The target is a LYR motif-containing protein from a flowering plant (Magnoliopsida), possibly a single domain of it. The binding site is mostly helical, with nonpolar side chains beside acidic and polar ones, and takes in a few loop residues.

Target sequence: MAKGSGLIWATAEDLARNRPVVLSLYRQILRALNSPELPLGHAARLAKKAECRAIFIFGAEERSLHNIRDLVEAARHTLGLLNRGRLP

Starting binder, a nanobody: QVQLVESGGGVVQPGRSLRLSCAASGFTFSTLYTGWYRQAPGKQRELVARIYSLFGATNYADSVKGRFTISRDNSKNTMYLQMNSLKPEDTAVYYCAAKLFNSGSPDGLYWGQGTQVTVSS

Structure prediction before any mutation:
Amino acid sequence: MAKGSGLIWATAEDLARNRPVVLSLYRQILRALNSPELPLGHAARLAKKAECRAIFIFGAEERSLHNIRDLVEAARHTLGLLNRGRLP
Amino acid sequence: QVQLVESGGGVVQPGRSLRLSCAASGFTFSTLYTGWYRQAPGKQRELVARIYSLFGATNYADSVKGRFTISRDNSKNTMYLQMNSLKPEDTAVYYCAAKLFNSGSPDGLYWGQGTQVTVSS
């Protein structure tokens, strides 16, 4: 018996609408990691940027609308913390 | 593939603490988040806490903020839920869960078996 999967396959329109948002959040996070307000040394900043790139590479292949929305939510939450000088 | 096994549940008095563990295999960057849900008898399963793969950012249900802490030890592929100041309303079966990127599964989520937490005076 199916239990309401929660998976909704993104249409081409959904992908076109969400891709600029995802790319914008990605770029904003990379930029925010450069802030001198963060308690990060140079090597830690590079490691965080690499981690971010890996996650967004996986997310770029995503076709579930629910998972795309969750990635956007995670990115916005994280960016908010970084912009306040906080690490998650 | 991700497999999830919970442990640490039990019966405790109000005001006490418990720590739940979720041992995962395949716990990698391919996972969008892992987290804890709970289901009390006669109620719908609800989110308790989740931790995103992105920098370990966390999210909590309002009812547990300040009392529960989710954490992750990647070297052991294990996620934890520290539950402090337990109340009778925290009584439920607690499930760990994982959501993977690009899952072909119609459910979208992988679930553990559940562990019972009972808080009674």

All structures and binding effects here come from computation, not experiment. Numbering runs sequentially along each chain rather than by an antibody scheme. Replacements are always in the binder, and each mutant is made from, and compared with, the running best.

## Mutant 1: CDR1 and CDR3

Binder F29 in CDR1 grazes target F58, and binder S105 in CDR3 grazes target L7. What does F29K+S105Y do?

Result: Predicted affinity is about the same, so the starting design stays. K29 has no lasting contact, and Y105 only brushes target W9. Little seems to be lost or gained.

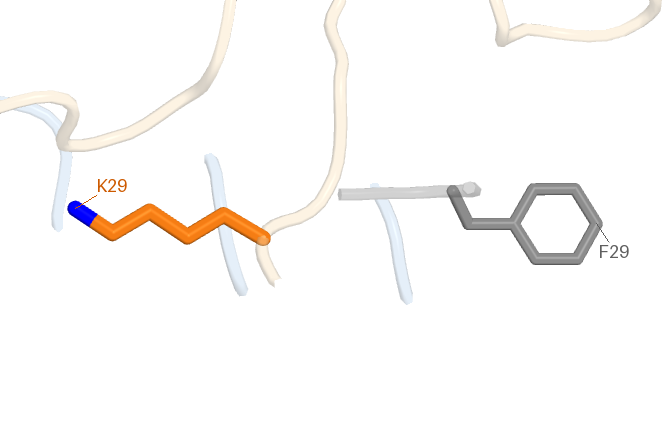
F29K, with the old side chain gray and the new one orange; target residues, blue in close-ups, are too distant to appear here. Each close-up shows one of several predicted models, with close polar atoms joined by dashes; the text goes by what most predictions agree on, which may be fewer bonds.

## Mutant 2: Lysine to arginine

Binder K99 in CDR3 hydrogen-bonds to target N67 and forms a salt bridge with target D70. Does K99R matter?

Result: The mutant is predicted to bind about as tightly and is not kept. Arginine preserves both interactions, suggesting that either long, positive side chain suits this spot.

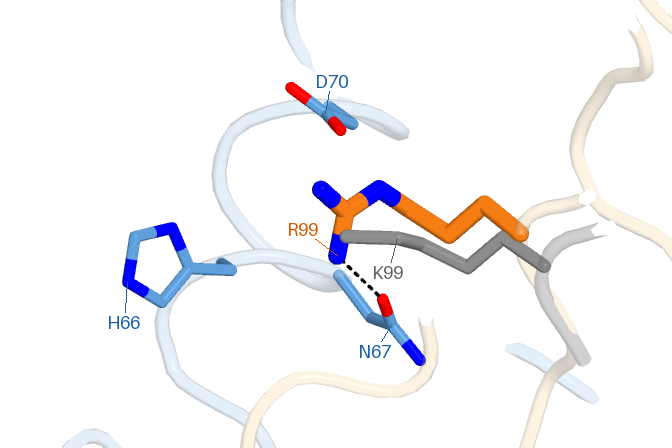
K99R beside target H66, N67 and D70.

## Mutant 3: Polar residues in CDR2

Binder L54 rests against target C52, I55, F56 and T78. Binder F55 contacts target I29, L33, K48, E51, C52, T78 and P88, while binder T58 makes a backbone hydrogen bond to target H77. How does L54T+F55Q+T58Q fare?

Result: Predicted affinity falls sharply, and the mutant is dropped. No reliable binding arrangement emerges. Polar residues at 54 and 55 probably suit this largely nonpolar surface poorly, though the three effects are not separated.

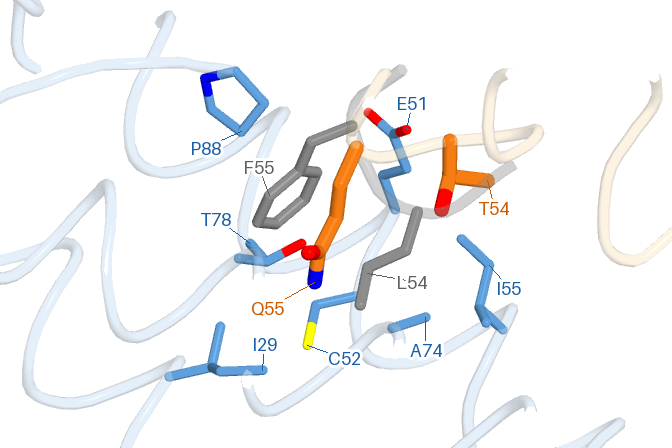
F55Q and L54T laid onto the earlier pose, near target I29, C52, I55 and T78.

## Mutant 4: Position 107

Binder D107 in CDR3 makes only glancing contact with target L7. What follows from D107Y?

Result: Predicted affinity hardly moves, and D107 stays. The tyrosine meets target H66, and binder N59 and P106 gain contacts, but binder L100 loses its backbone hydrogen bond to target N67. These changes may cancel.

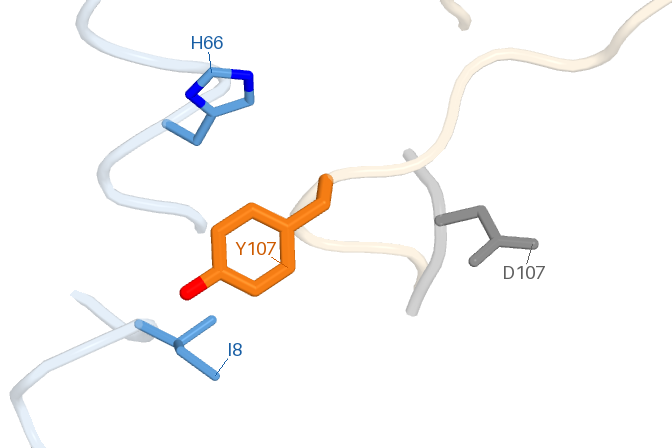
D107Y with target I8 and H66.

## Mutant 5: Glycine and proline

Binder N102 in CDR3 hydrogen-bonds to the backbone of target F58 and E62 and lies against E61. Binder G104 has no stable contact. What is the effect of N102G+G104P?

Result: This mutant is expected to be a weaker binder and is set aside. Its placement is uncertain. Glycine removes a bonding side chain and proline restricts the loop, so either could contribute.

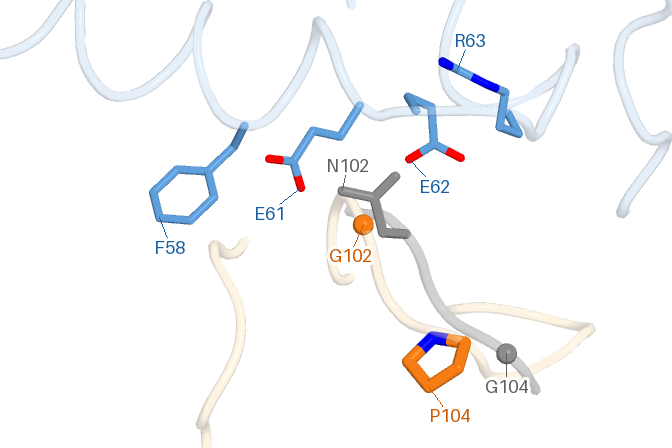
N102G and G104P laid onto the earlier pose, near target F58, E61, E62 and R63.

## Mutant 6: Positions 55 and 102

Binder F55 sits among target I29, L33, T78 and their neighbors, and binder N102 lies against target E61. What happens with F55L+N102R?

Result: Predicted affinity rises, and this becomes the running best. L55 keeps most of the ring's contacts and a backbone hydrogen bond to target E51. R102 trades asparagine's side-chain hydrogen bonds for a salt bridge with target E61. Charge pairing and an easier fit for leucine are both plausible reasons.

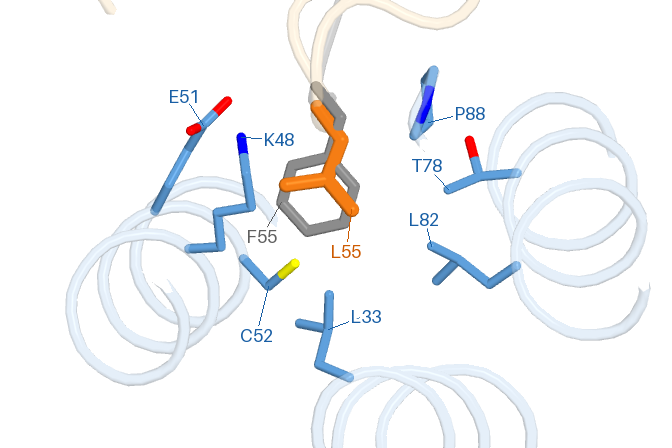
F55L among target L33, K48, E51, T78 and P88.

## Mutant 7: CDR1 and CDR2

Binder F29 brushes target F58, binder L55 nestles by target L33 and T78, and binder A57 touches target P88. How does F29E+L55W+A57H compare?

Result: It is predicted to bind far more weakly and is discarded. There is no dependable model of the complex. Tryptophan may be too large at 55, but the other replacements could share the blame.

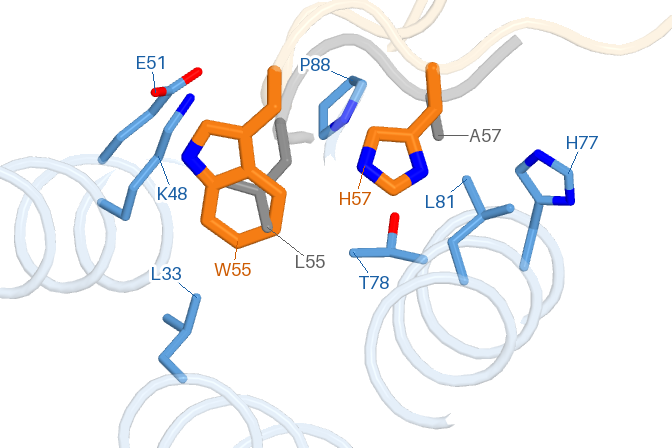
L55W and A57H near target L33, K48, H77, T78 and P88.

## Mutant 8: Positions 32 and 99

Binder L32 in CDR1 leans on target D70 and L71, and binder K99 pairs with the charge of that same D70. What does L32K+K99H do?

Result: The pair is computed to be strongly unfavorable and is not kept. The binder cannot be placed with confidence. Mostly neutral histidine likely gives up the salt bridge, while lysine puts a charge beside nonpolar target L71.

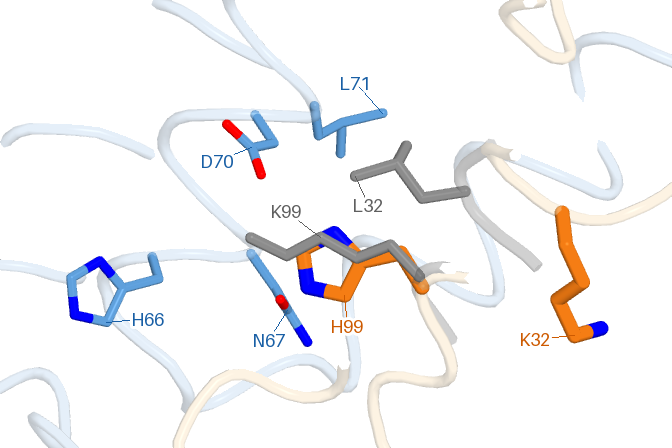
K99H and L32K laid onto the earlier pose, by target H66, N67, D70 and L71.

## Mutant 9: The middle of CDR3

Binder R102 forms a salt bridge with target E61, binder G104 has no steady partner, and binder S105 skims target L7. What comes of R102G+G104P+S105P?

Result: Predicted affinity is essentially unchanged, and the running best stands. The salt bridge goes, but G102 retains the backbone hydrogen bond to target E62. P105 settles against target L7, I8 and W9, and binder S103 gains a backbone hydrogen bond to target N67, perhaps making up the loss.

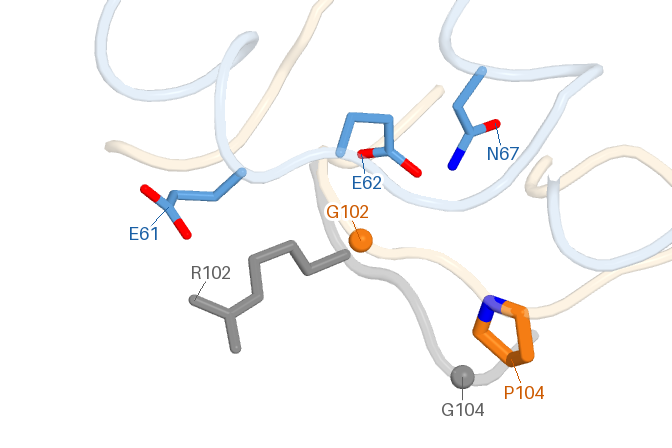
R102G and G104P with target E61, E62 and N67.

## Mutant 10: Positions 29, 33 and 58

Binder F29 and Y33 lightly touch target F58 and D70, respectively. Binder T58 has a backbone hydrogen bond to target H77. How does F29M+Y33S+T58Q fare?

Result: The mutant is expected to be a stronger binder, and all three replacements carry forward. M29 rests against target F58, S33 has no steady contact, and Q58 keeps the backbone bond. Flexible methionine may fit the target's ring better, but its contribution is not isolated.

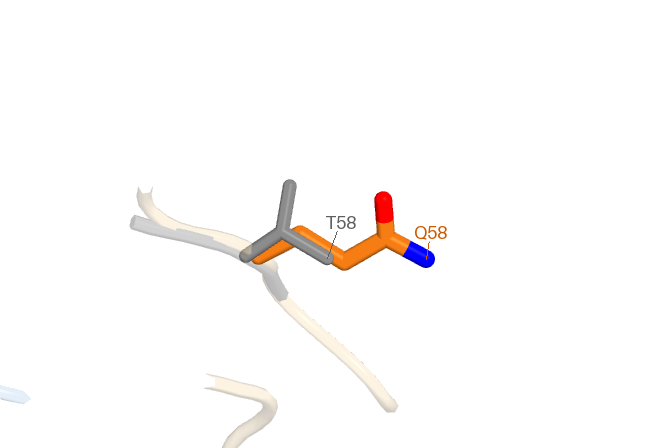
T58Q, with no target residue near enough to draw.

## Mutant 11: Two aromatic rings

Binder S30 in CDR1 has no regular contact, while binder L55 touches target L33, K48, E51, T78 and P88. What is the effect of S30Y+L55F?

Result: Predicted affinity decreases greatly, so neither is kept. Y30 reaches target F58 and F55 adds target I29, while binder Y52 loses target H77. The contacts do not explain so large a drop.

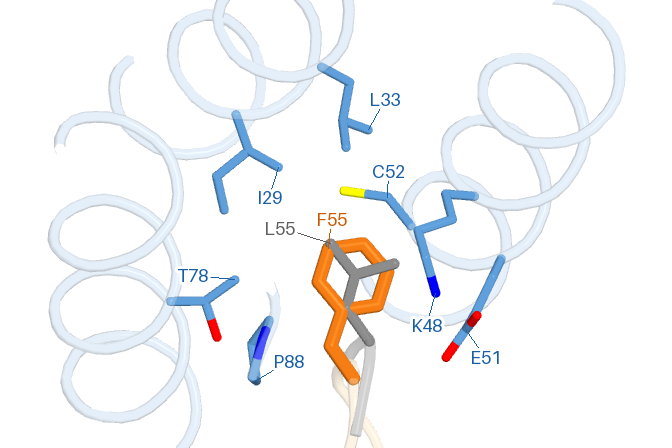
L55F among target I29, L33, K48, T78 and P88.

## Mutant 12: Two valines

Binder M29 lies against target F58, and binder S103 grazes target W9 and N67. What happens with M29V+S103V?

Result: The mutant is predicted to bind more weakly and is dropped. Neither valine holds a contact, and binder L54 loses target T78. Short, branched valine may lack methionine's reach, although the change at 103 could also matter.

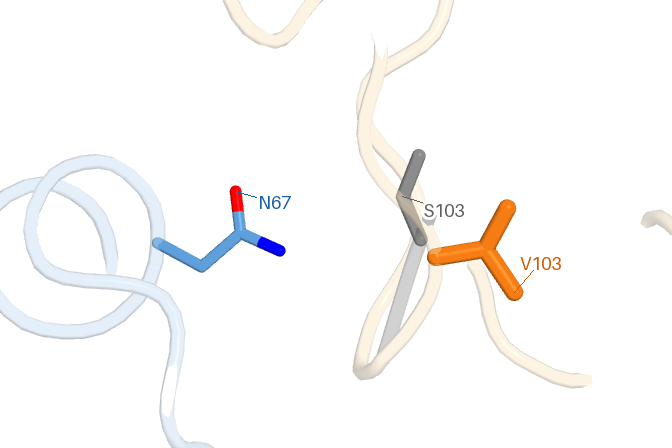
S103V near target N67.

## Mutant 13: Position 102

In the running best, binder R102 lies along target E61 and makes a backbone hydrogen bond to target E62. What does R102G do alone?

Result: Predicted affinity falls steeply, and arginine stays. Glycine makes only faint contacts and the binder shifts, losing both the K99 salt bridge and the contacts of L32 with target D70 and L71. The side chain at 102 probably anchors the loop. Mutant 9 may have tolerated glycine because P105 offered another anchor, absent here and in mutant 5.

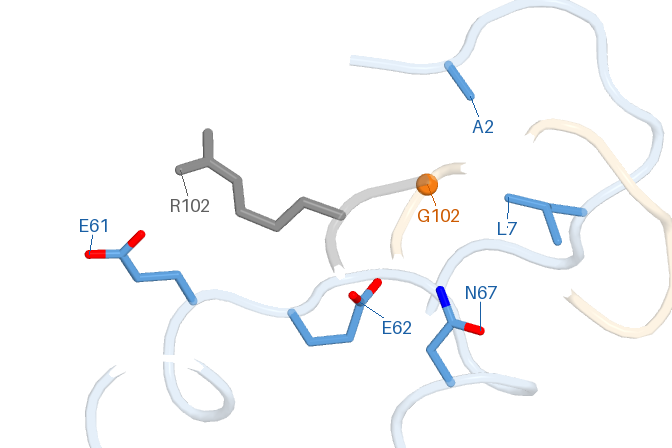
R102G with target A2, L7, E61, E62 and N67.

## Mutant 14: Position 57

Binder A57 in CDR2 touches only target P88. How does A57W compare?

Result: Predicted affinity increases, giving a new running best. Tryptophan spans target A74, H77 and P88. Binder Y52 gains a hydrogen bond to target D70 and binder S30 meets target F58, though some contacts go, including the backbone bond from binder Q58 to target H77. The broad ring likely covers surface that alanine left open.

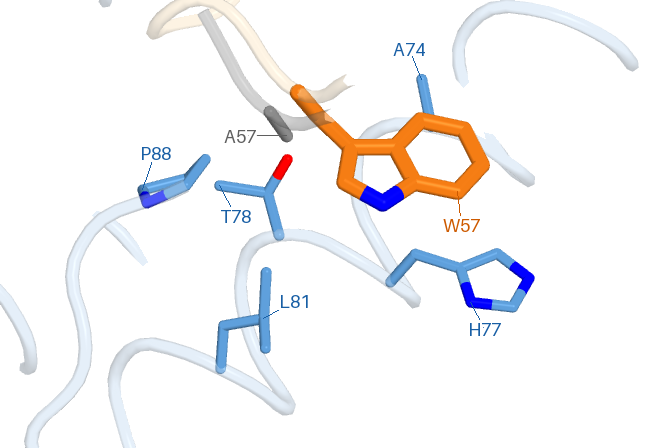
A57W beside target A74, H77, T78, L81 and P88.

## Mutant 15: Positions 30 and 109

Binder S30 now contacts target F58, whereas binder L109 in CDR3 has no steady target partner. What follows from S30L+L109A?

Result: The combination is computed to be unfavorable and is set aside. L30 adds target I55, but binder L32 and Y52 lose interactions with target D70, and binder W57 loses target P88. Bulk at 30 may disturb the fit, which would agree with mutant 11, or L109 may support its loop.

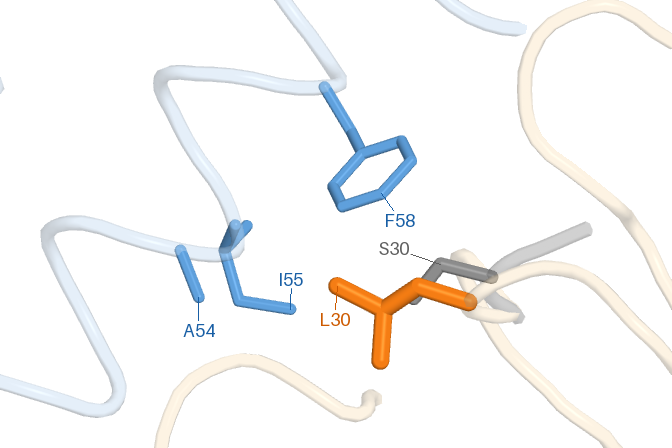
S30L near target A54, I55 and F58.

## Mutant 16: Positions 99 and 106

Binder K99 engages target H66, N67 and D70. Binder P106 sits against target L7 and W9, with a backbone hydrogen bond to target S64. What does K99D+P106Y do?

Result: A much weaker binder is expected, and the running best stays. The nanobody adopts a different pose, with D99 making no lasting contact and Y106 touching target A54. Repulsion between D99 and target D70 is a likely factor, as is losing the proline's contacts.

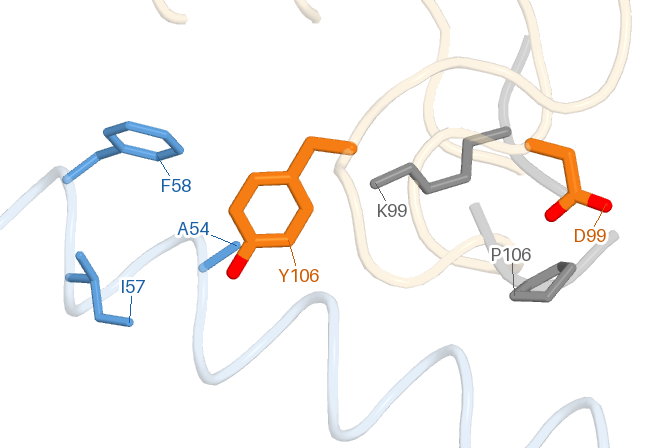
P106Y and K99D, with the old binder laid onto the new pose and target A54, I57 and F58 drawn.

## What the predictions favor

The best design is mutant 14, which carries F29M+Y33S+F55L+A57W+T58Q+N102R. It is predicted to bind far more tightly than the start, with a confidently modelled interface.

Final sequence: QVQLVESGGGVVQPGRSLRLSCAASGFTMSTLSTGWYRQAPGKQRELVARIYSLLGWQNYADSVKGRFTISRDNSKNTMYLQMNSLKPEDTAVYYCAAKLFRSGSPDGLYWGQGTQVTVSS

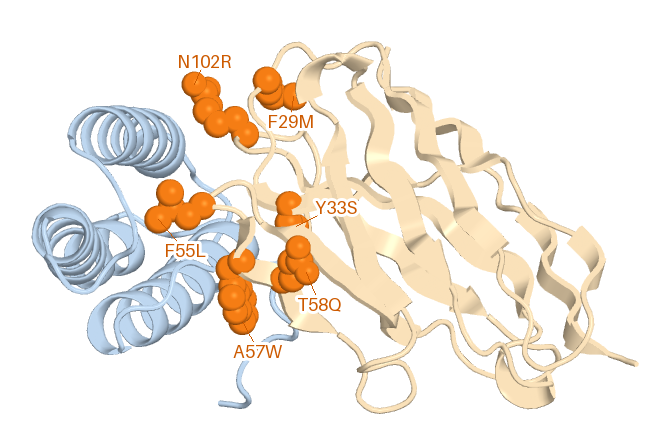
The final complex, with the target pale blue, the binder pale orange and side chains that differ from the start as orange spheres.

In CDR2, the predictions favor nonpolar side chains of suitable size: leucine at 54 against target C52, I55 and F56, leucine at 55 against target L33 and T78, and tryptophan at 57 over target A74, H77 and P88. Binder L32, Y52 and F101 extend the interface, though the last two are untested.

In CDR3, they favor positive charges facing the target's acids: lysine or arginine at 99 for target D70, and arginine at 102 for target E61. Binder P106 adds contact with target L7 and W9.

The clearest thing to avoid is glycine at 102 without another anchor for the loop. Combined replacements also argue, less directly, against polar residues at 54 and 55, aromatic rings at 55, bulk at 30, a charge at 32, and loss of the positive charge at 99.